Researcher: The target is the chi subunit of DNA polymerase III, from Pseudomonadota.

Target sequence: MTEINFYVSSSTSNDAIYKLLPSLLERIVSQEHKVLIACNDEQEVNRLDKFLWECNAEKFIPHGTASQEHAEDQPILITNKDENLNLSDILICLSGKQVKDFSSYLKVIDIFEGSEEQKQAGRERWKDYKSKGYDLSYFTSENGKWMKKM

Starting minibinder: SEEKRERKRESIIELMIAVANSIIRYIRELEKAPPGSEEAKKLEMLIARHSRYLIYLYSKLMRV

Structure prediction before any mutation:
Amino acid sequence: MTEINFYVSSSTSNDAIYKLLPSLLERIVSQEHKVLIACNDEQEVNRLDKFLWECNAEKFIPHGTASQEHAEDQPILITNKDENLNLSDILICLSGKQVKDFSSYLKVIDIFEGSEEQKQAGRERWKDYKSKGYDLSYFTSENGKWMKKM
Amino acid sequence: SEEKRERKRESIIELMIAVANSIIRYIRELEKAPPGSEEAKKLEMLIARHSRYLIYLYSKLMRV
Repeated sequence: MTEINFYVSSSTSNDAIYKLLPSLLERIVSQEHKVLIACNDEQEVNRLDKFLWECNAEKFIPHGTASQEHAEDQPILITNKDENLNLSDILICLSGKQVKDFSSYLKVIDIFEGSEEQKQAGRERWKDYKSKGYDLSYFTSENGKWMKKM
Repeated sequence: SEEKRERKRESIIELMIAVANSIIRYIRELEKAPPGSEEAKKLEMLIARHSRYLIYLYSKLMRV
């Protein structure tokens, strides 16, 4: 059964969630899972791609984008499409991005910044997913750490 | 099947070639950048990260 984990940053800055991704992605790859990162548009794909190449050099984050050759072989694939090209078992949905069907993933990470707008939209997604019978968990960032709330 | 594994090996090799070509492009840009500049530091970081990815792809290739 697919687990859906909501991750809400305590920060409202535009790039708050980008700074939280490198450690999560490094851990996932070390466990030999593949990840699909679903962005809202092509500009977000390009911004995240650049960020992950340029972030902290000691972190290992092998990745590519869906528009590049050999997307299907990437352990981490960034896309703005609703298509699981790299056959990942973990989906990360950025900032309210939705996909049509979560059932093929082992885990879905719904991650967004903590503005009131994003929080309200997140509450609506939570209600919808709960009504569909998904197994939900909720995390907030506190003092630089993710804390499970429910 | 052996045919499926061989296609996988070929795909990984093609990705390694693409990554190596990116490294070459960054090296050429680094040669044009002022020594010690922020541009040079960024290019050095990109070269290092793509080189680590190339090593990762090699290890993946060996396990096919």

All structures and effects discussed here are computed predictions, not measurements.

Is the variant with E14A and R49D predicted to bind more strongly or more weakly than the starting design?

Modeller: More weakly, so both are dropped. The binder's Glu14, in helix 1, rests on the target's His70, while Arg49, in helix 2, lies against Trp53 and Cys55 and hydrogen bonds to the surrounding backbone. Aspartate cannot donate such bonds, but the variant has no reliable placement, and either mutation could be responsible.

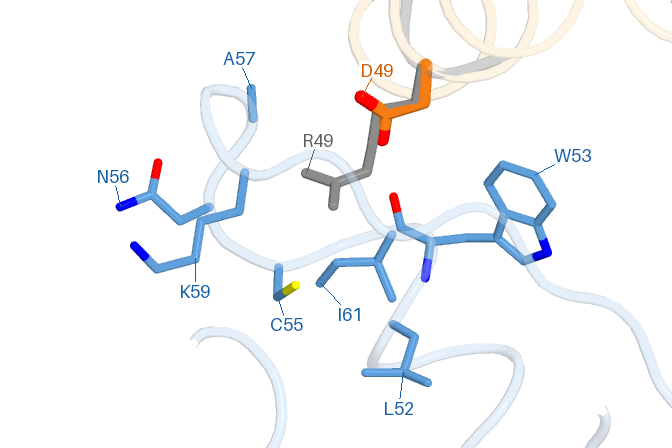
R49D, overlaid on the earlier design near the target's Trp53, Cys55 and Asn56, with the old side chain gray, the new one orange and target residues blue. Only one of the repeated predictions is pictured each time, with dashes for its possible hydrogen bonds; the text goes by what most predictions agree on, which may be fewer bonds.

Researcher: What affinity change is expected from S11A with R52K?

Modeller: None to speak of, and neither is kept. The binder's Ser11 hydrogen bonds to the target's Asp73, and Arg52 touches Phe60 and bonds to the backbone of Ala57 and Glu58. This variant's placement is also uncertain, so it is weak evidence that those contacts are dispensable.

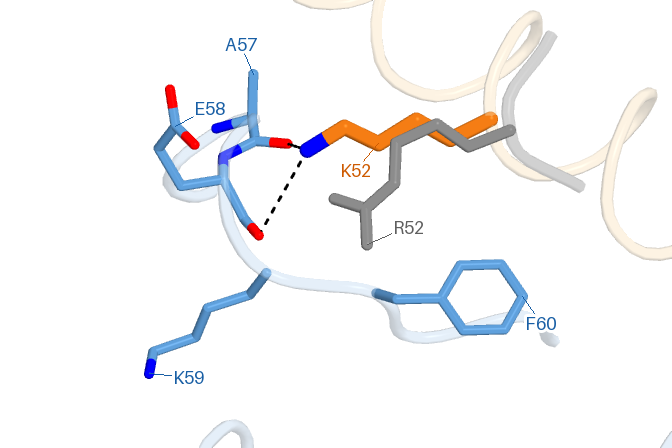
R52K beside the target's Ala57, Glu58 and Phe60.

Researcher: Characterise the predicted outcome of L15K.

Modeller: Impaired binding. The binder's Leu15 sits against the target's His70. A charged lysine may be costly in that tucked-in spot, though the model cannot place the variant with confidence. Leucine stays.

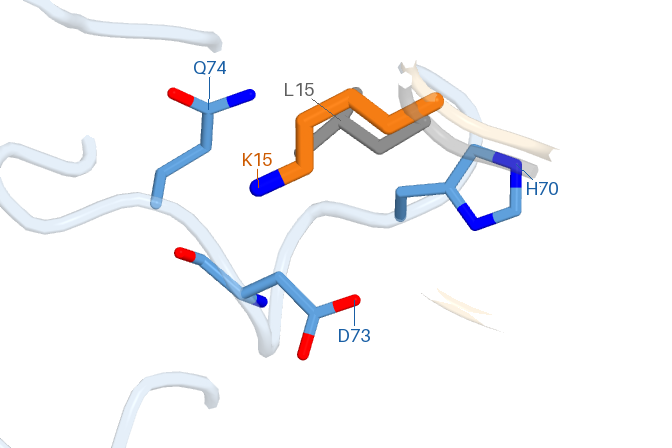
L15K near the target's His70, Asp73 and Gln74.

Researcher: Say we put M45Y and Y53L into the binder. Is a gain, a loss or no real change predicted?

Modeller: A loss, so both are discarded. In helix 2, Met45 leans on the target's Glu54, while Tyr53 covers Pro62 and hydrogen bonds to Gln74. Leucine lacks both the ring and the hydroxyl, but with paired mutations and no dependable structure, the cause stays open.

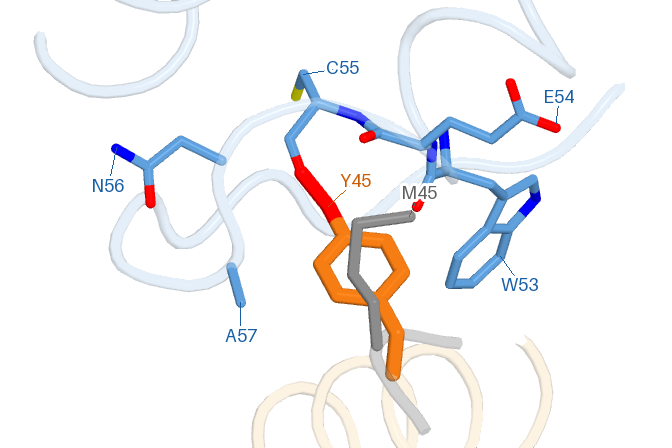
M45Y near the target's Trp53, Glu54 and Ala57.

Researcher: Does Y56W make a stronger or weaker binder in the model?

Modeller: Stronger, and it becomes the current lead. Tyr56, late in helix 2, meets the target's Phe60, Pro62 and Pro75. Tryptophan retains Phe60 and Pro75, while the binder's Arg49 loses touch with Cys55 and Arg52 loses its bond to Ala57. No new contact explains the gain, but the broader ring plausibly covers this nonpolar patch better.

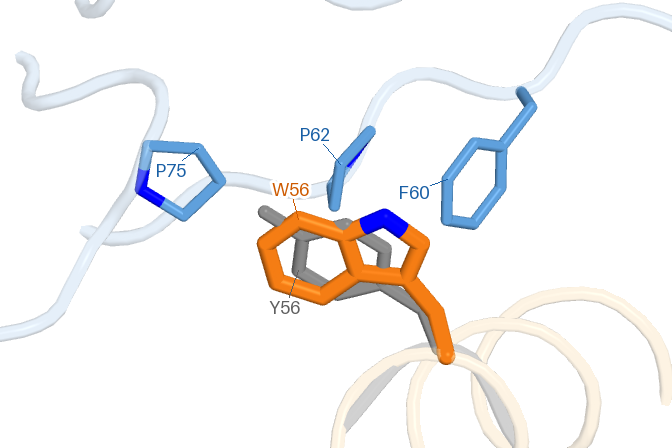
Y56W with the target's Phe60, Pro62 and Pro75.

Researcher: How is affinity expected to change with K8N and R49L?

Modeller: It decreases, and the current lead stands. The binder's Lys8 forms a salt bridge with the target's Asp73, though it also lies near the like-charged Lys34. Asparagine gives up that charge, and leucine cannot make Arg49's bonds to the backbone around Trp53. Either might matter, and the variant's position is too uncertain to tell.

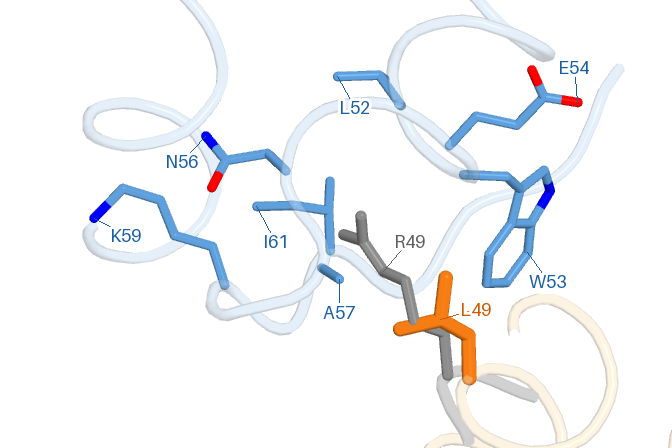
R49L near the target's Leu52, Trp53 and Lys59.

Researcher: Describe the computed effect of S22E with K42Y.

Modeller: Improved binding, and both pass into the current lead. Position 22, in helix 1, has no consistent target contact as either serine or glutamate. Lys42, in helix 2, pairs with the target's Glu54 but sits close to Lys50. Tyrosine still lies against Glu54, giving up the salt bridge and removing the repulsion. That relief may help, although the mutations are not separated. The gain comes despite Arg49 losing most of its backbone bonds.

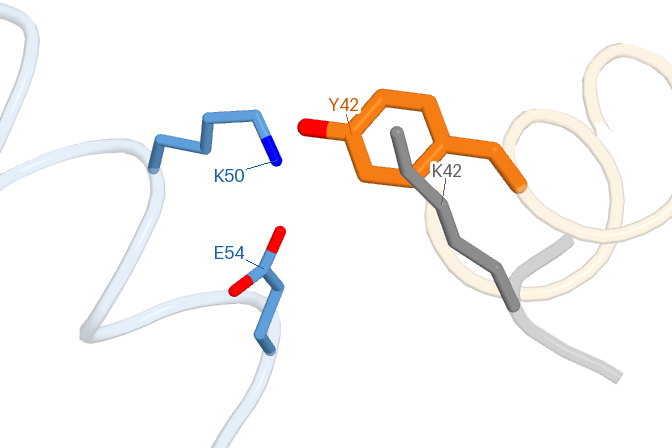
K42Y beside the target's Lys50 and Glu54.

Researcher: Suppose we introduce H50E. Does the model predict a gain or a loss?

Modeller: A loss, so histidine stays. The binder's His50 rests against the target's Trp53, whereas glutamate only grazes His70 and the whole binder shifts. Its Glu14, Leu15 and Tyr42 lose contacts, Val19 reaches His70, and Glu22 ends up beside the target's like-charged Glu69. The histidine ring probably helps seat helix 2 on Trp53.

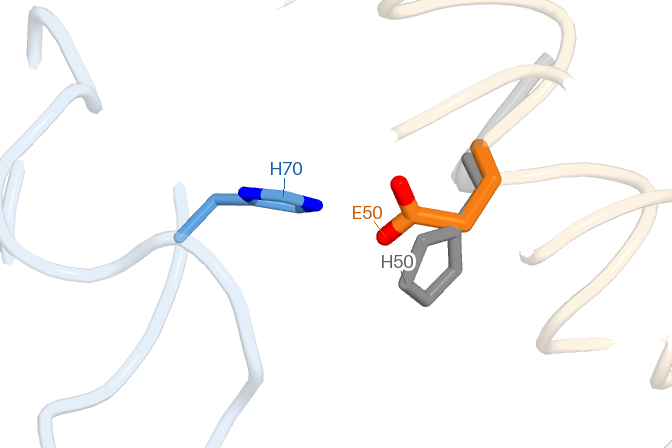
H50E near the target's His70, with the old binder superimposed on the new arrangement.

Researcher: Is L15I predicted to be stronger or weaker than the current lead?

Modeller: Weaker, and it is dropped. In the current lead, Leu15 fits against the target's Asp73 and Gln74. Isoleucine meets His70 instead, as does the binder's Ser11. The binder's Glu14 moves near the target's Glu69, and Leu46 leaves Trp53. Since the two side chains are similarly hydrophobic, shape seems to matter here.

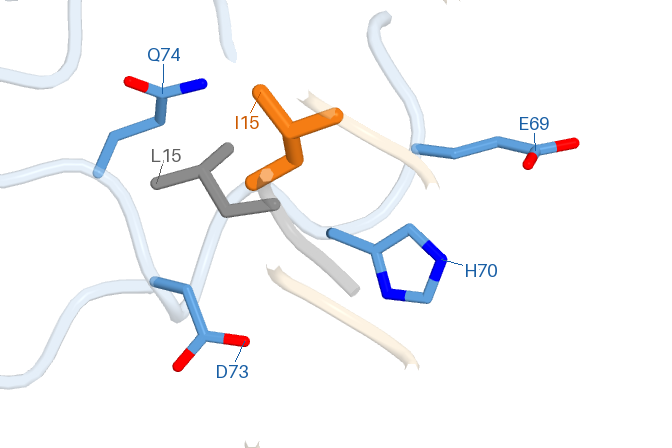
L15I among the target's His70, Asp73 and Gln74.

Researcher: What is the expected affinity change for E14R?

Modeller: A large increase, making this the current lead. The binder's Glu14 touches and hydrogen bonds to the target's His70. Arginine stays against His70 and also reaches Asp73, forming a salt bridge, while the binder's Asn21 gains a hydrogen bond to Glu69. This target loop is acidic, so replacing a negative charge with a long, positive side chain probably suits it.

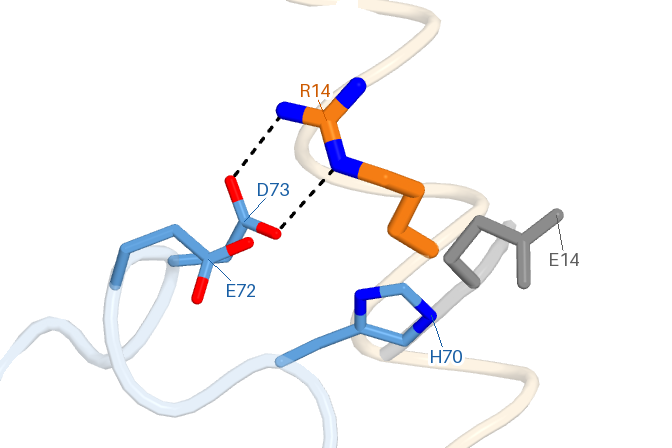
E14R with the target's His70, Glu72 and Asp73.

Researcher: How would you characterise R49Q in the predictions?

Modeller: Binding is essentially unchanged, and arginine stays. The binder's Arg49 now lies along the target's Trp53, Asn56 and Ala57, bonding to the Trp53 backbone. Glutamine preserves only the interactions with Trp53, which suggests the charge and extra reach add little.

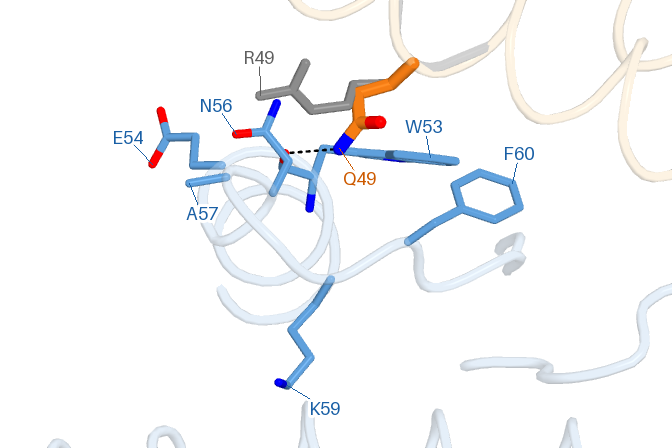
R49Q near the target's Trp53, Asn56 and Ala57.

Researcher: Say we use R49M instead. Gain, loss or no real change in modelled binding?

Modeller: No real change, so it is not adopted. Methionine gives up the backbone hydrogen bond but lies against the target's Trp53, Asn56 and Phe60. A flexible side chain alongside Trp53 appears to be enough, polar or not.

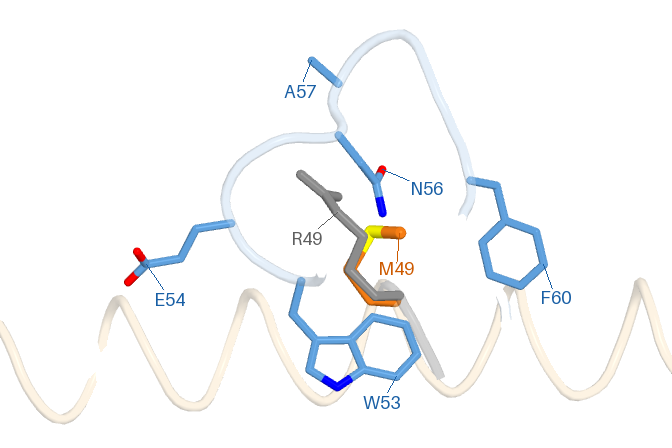
R49M near the target's Trp53, Asn56 and Phe60.

Researcher: Should A18N with R49L bind more strongly or more weakly, by prediction?

Modeller: Far more weakly, and both are discarded. Ala18, in helix 1, sits snugly against the target's Glu69 and His70. Asparagine only brushes that loop, and the binder's Asn21 loses its bond to Glu69. Leu49 retains contact with Trp53 alone, without the backbone bond. Both sites loosen, so neither mutation can take the blame by itself.

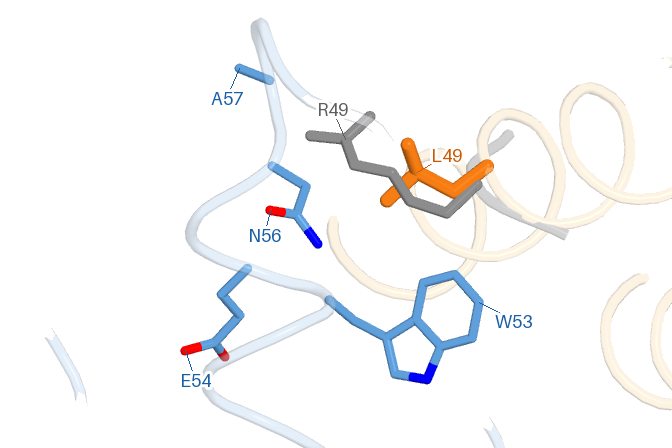
R49L beside the target's Trp53, Asn56 and Ala57.

Researcher: What change in affinity is expected from A18H alone?

Modeller: Hardly any, so alanine remains. Histidine exchanges the target's Glu69 and His70 for Gln68, which it touches and hydrogen bonds to. The binder's Arg14 fits less closely against Asp73, and Asn21 loses its bond to Glu69. The gains and losses may simply cancel.

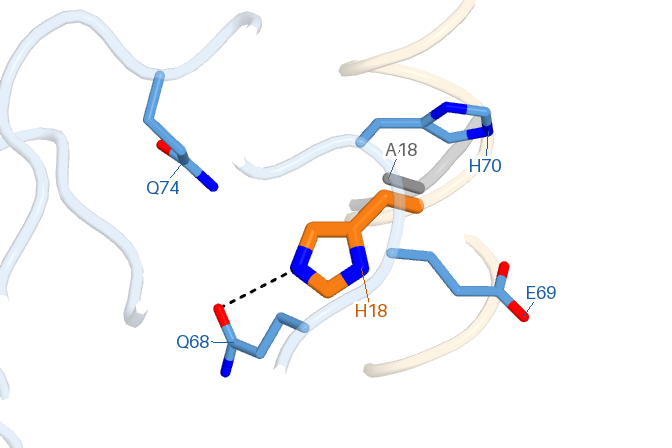
A18H near the target's Gln68, Glu69 and His70.

Researcher: Characterise the modelled outcome of R14Q.

Modeller: Impaired binding, so arginine is retained. Glutamine touches and hydrogen bonds to the target's His70, much as glutamate did, but the Asp73 salt bridge goes, along with the bond from the binder's Asn21 to Glu69. This suggests arginine contributes through its own charge and reach, beyond removing an acid.

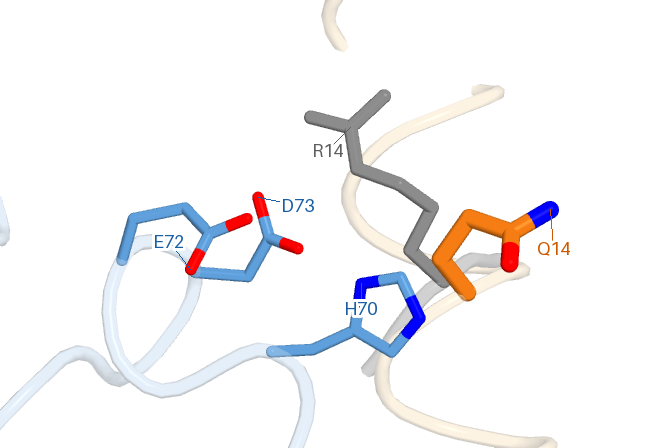
R14Q with the target's His70, Glu72 and Asp73.

Researcher: If we engineer in K8R, is a gain or a loss predicted?

Modeller: No real change, and lysine stays. In the current lead, Lys8 only skims the target's Glu32, and arginine does the same. This end of helix 1 seems too peripheral for the swap to register.

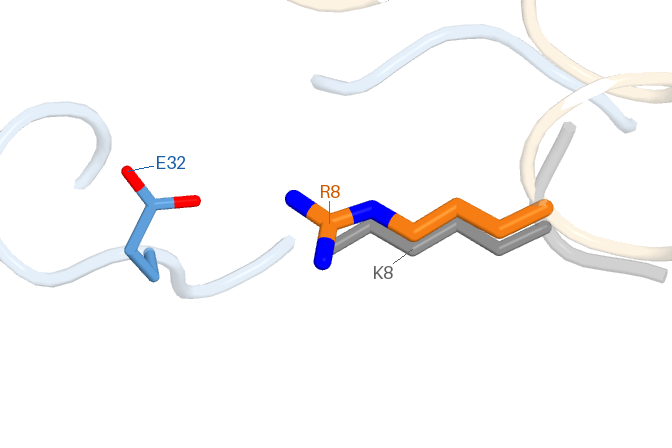
K8R near the target's Glu32.

Researcher: Is A18Y with R49Q expected to be stronger or weaker than the current lead?

Modeller: About on par, and neither is kept. The binder's Tyr18 lies against the target's Gln68 and Glu69 and hydrogen bonds to Gln68, but, as with histidine, the fit of Arg14 and the bond from Asn21 suffer. Gln49 trades Asn56 and Ala57 for Phe60 and a backbone bond to Lys59. Position 18 apparently has room for a ring without profiting from it.

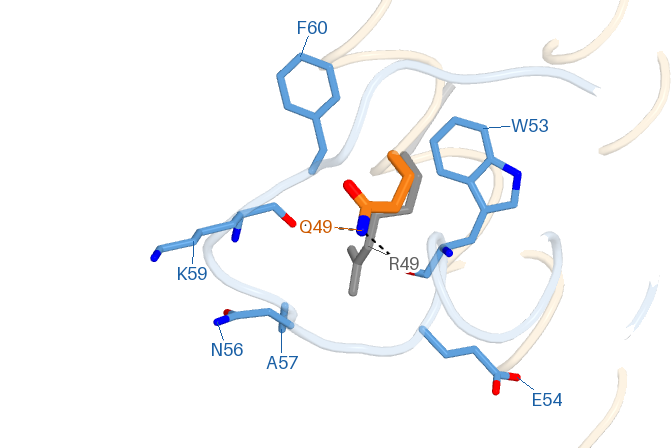
R49Q near the target's Trp53, Lys59 and Phe60.

Researcher: What does the model expect for affinity with M45F and R49Q?

Modeller: No appreciable change, so the current lead holds. The binder's Met45 lies across the target's Trp53 and Glu54, and phenylalanine adds Ala57. Gln49 stays on Trp53 and bonds to its backbone and that of Lys59. The binder's Tyr42 leaves Lys50 and hydrogen bonds to Glu54. The step appears to rearrange contacts without a net benefit.

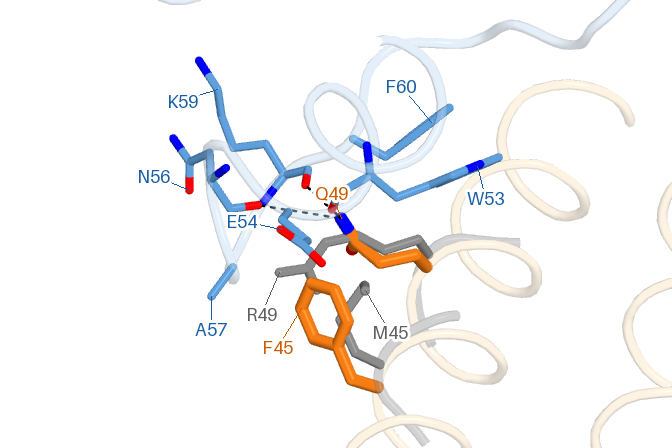
R49Q and M45F near the target's Trp53, Glu54 and Ala57.

Researcher: Describe the predicted outcome of Y53L on its own.

Modeller: Impaired binding, and tyrosine stays. The binder's Tyr53 spans the target's Phe60 and Pro62 and hydrogen bonds to Gln74, while leucine reaches only Pro62. The ring, the hydroxyl or both seem to matter, which may also account for some of the loss when Y53L came with M45Y.

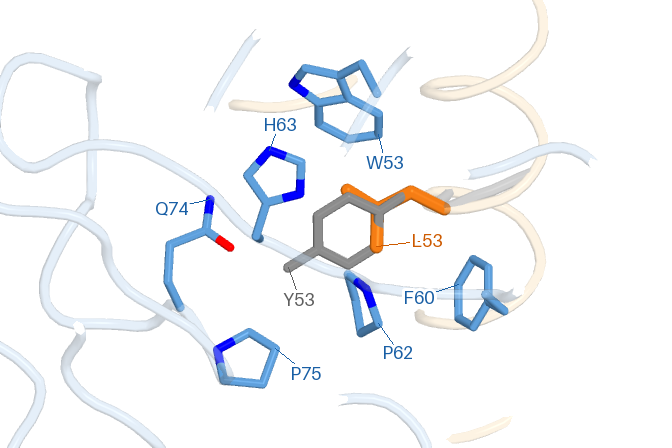
Y53L among the target's Phe60, Pro62 and Gln74.

Researcher: Which design comes out best overall?

Modeller: The one carrying E14R, S22E, K42Y and Y56W. It is predicted to bind far better than the starting design, with a confidently modelled interface.

Its sequence is: SEEKRERKRESIIRLMIAVANEIIRYIRELEKAPPGSEEAKYLEMLIARHSRYLIWLYSKLMRV

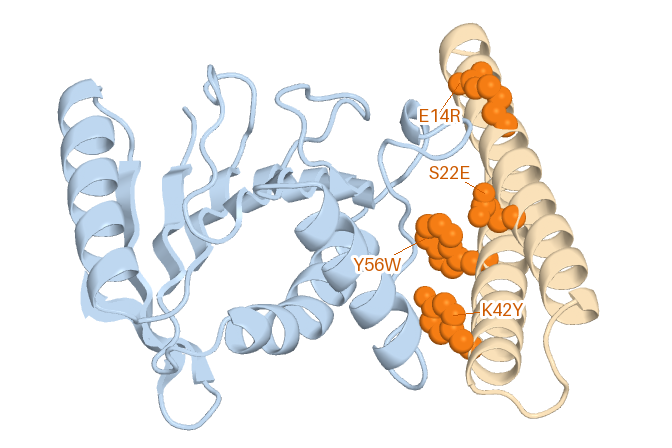
The whole final complex, with the target pale blue, the binder pale orange and side chains that differ from the start shown as orange spheres.

Researcher: So what does this target want from a binder?

Modeller: The predictions favor aromatic side chains on helix 2. The binder's Trp56 covers the target's Val29, Phe60, Pro62 and Pro75, with Tyr53 alongside, bonding to Gln74. The binder's His50, Leu46, Met45 and Arg49 gather around the target's Trp53. Tyr42 beside the target's Lys50 is favored too, though it is only seen together with Glu22.

On helix 1, they favor complementing the target's acidic loop: Arg14 pairing with Asp73, Leu15 fitted against Asp73 and Gln74, and Ser11 and Asn21 hydrogen bonding to Asp73 and Glu69. There is some latitude, without predicted gain, for histidine or tyrosine at binder position 18, phenylalanine at 45, and glutamine or methionine at 49.

They disfavor glutamate or glutamine at binder position 14, lysine or isoleucine at 15, glutamate at 50 and leucine at 53. Asparagine at 8 or 18 and aspartate or leucine at 49 are also suspect, though each appears only in paired mutations.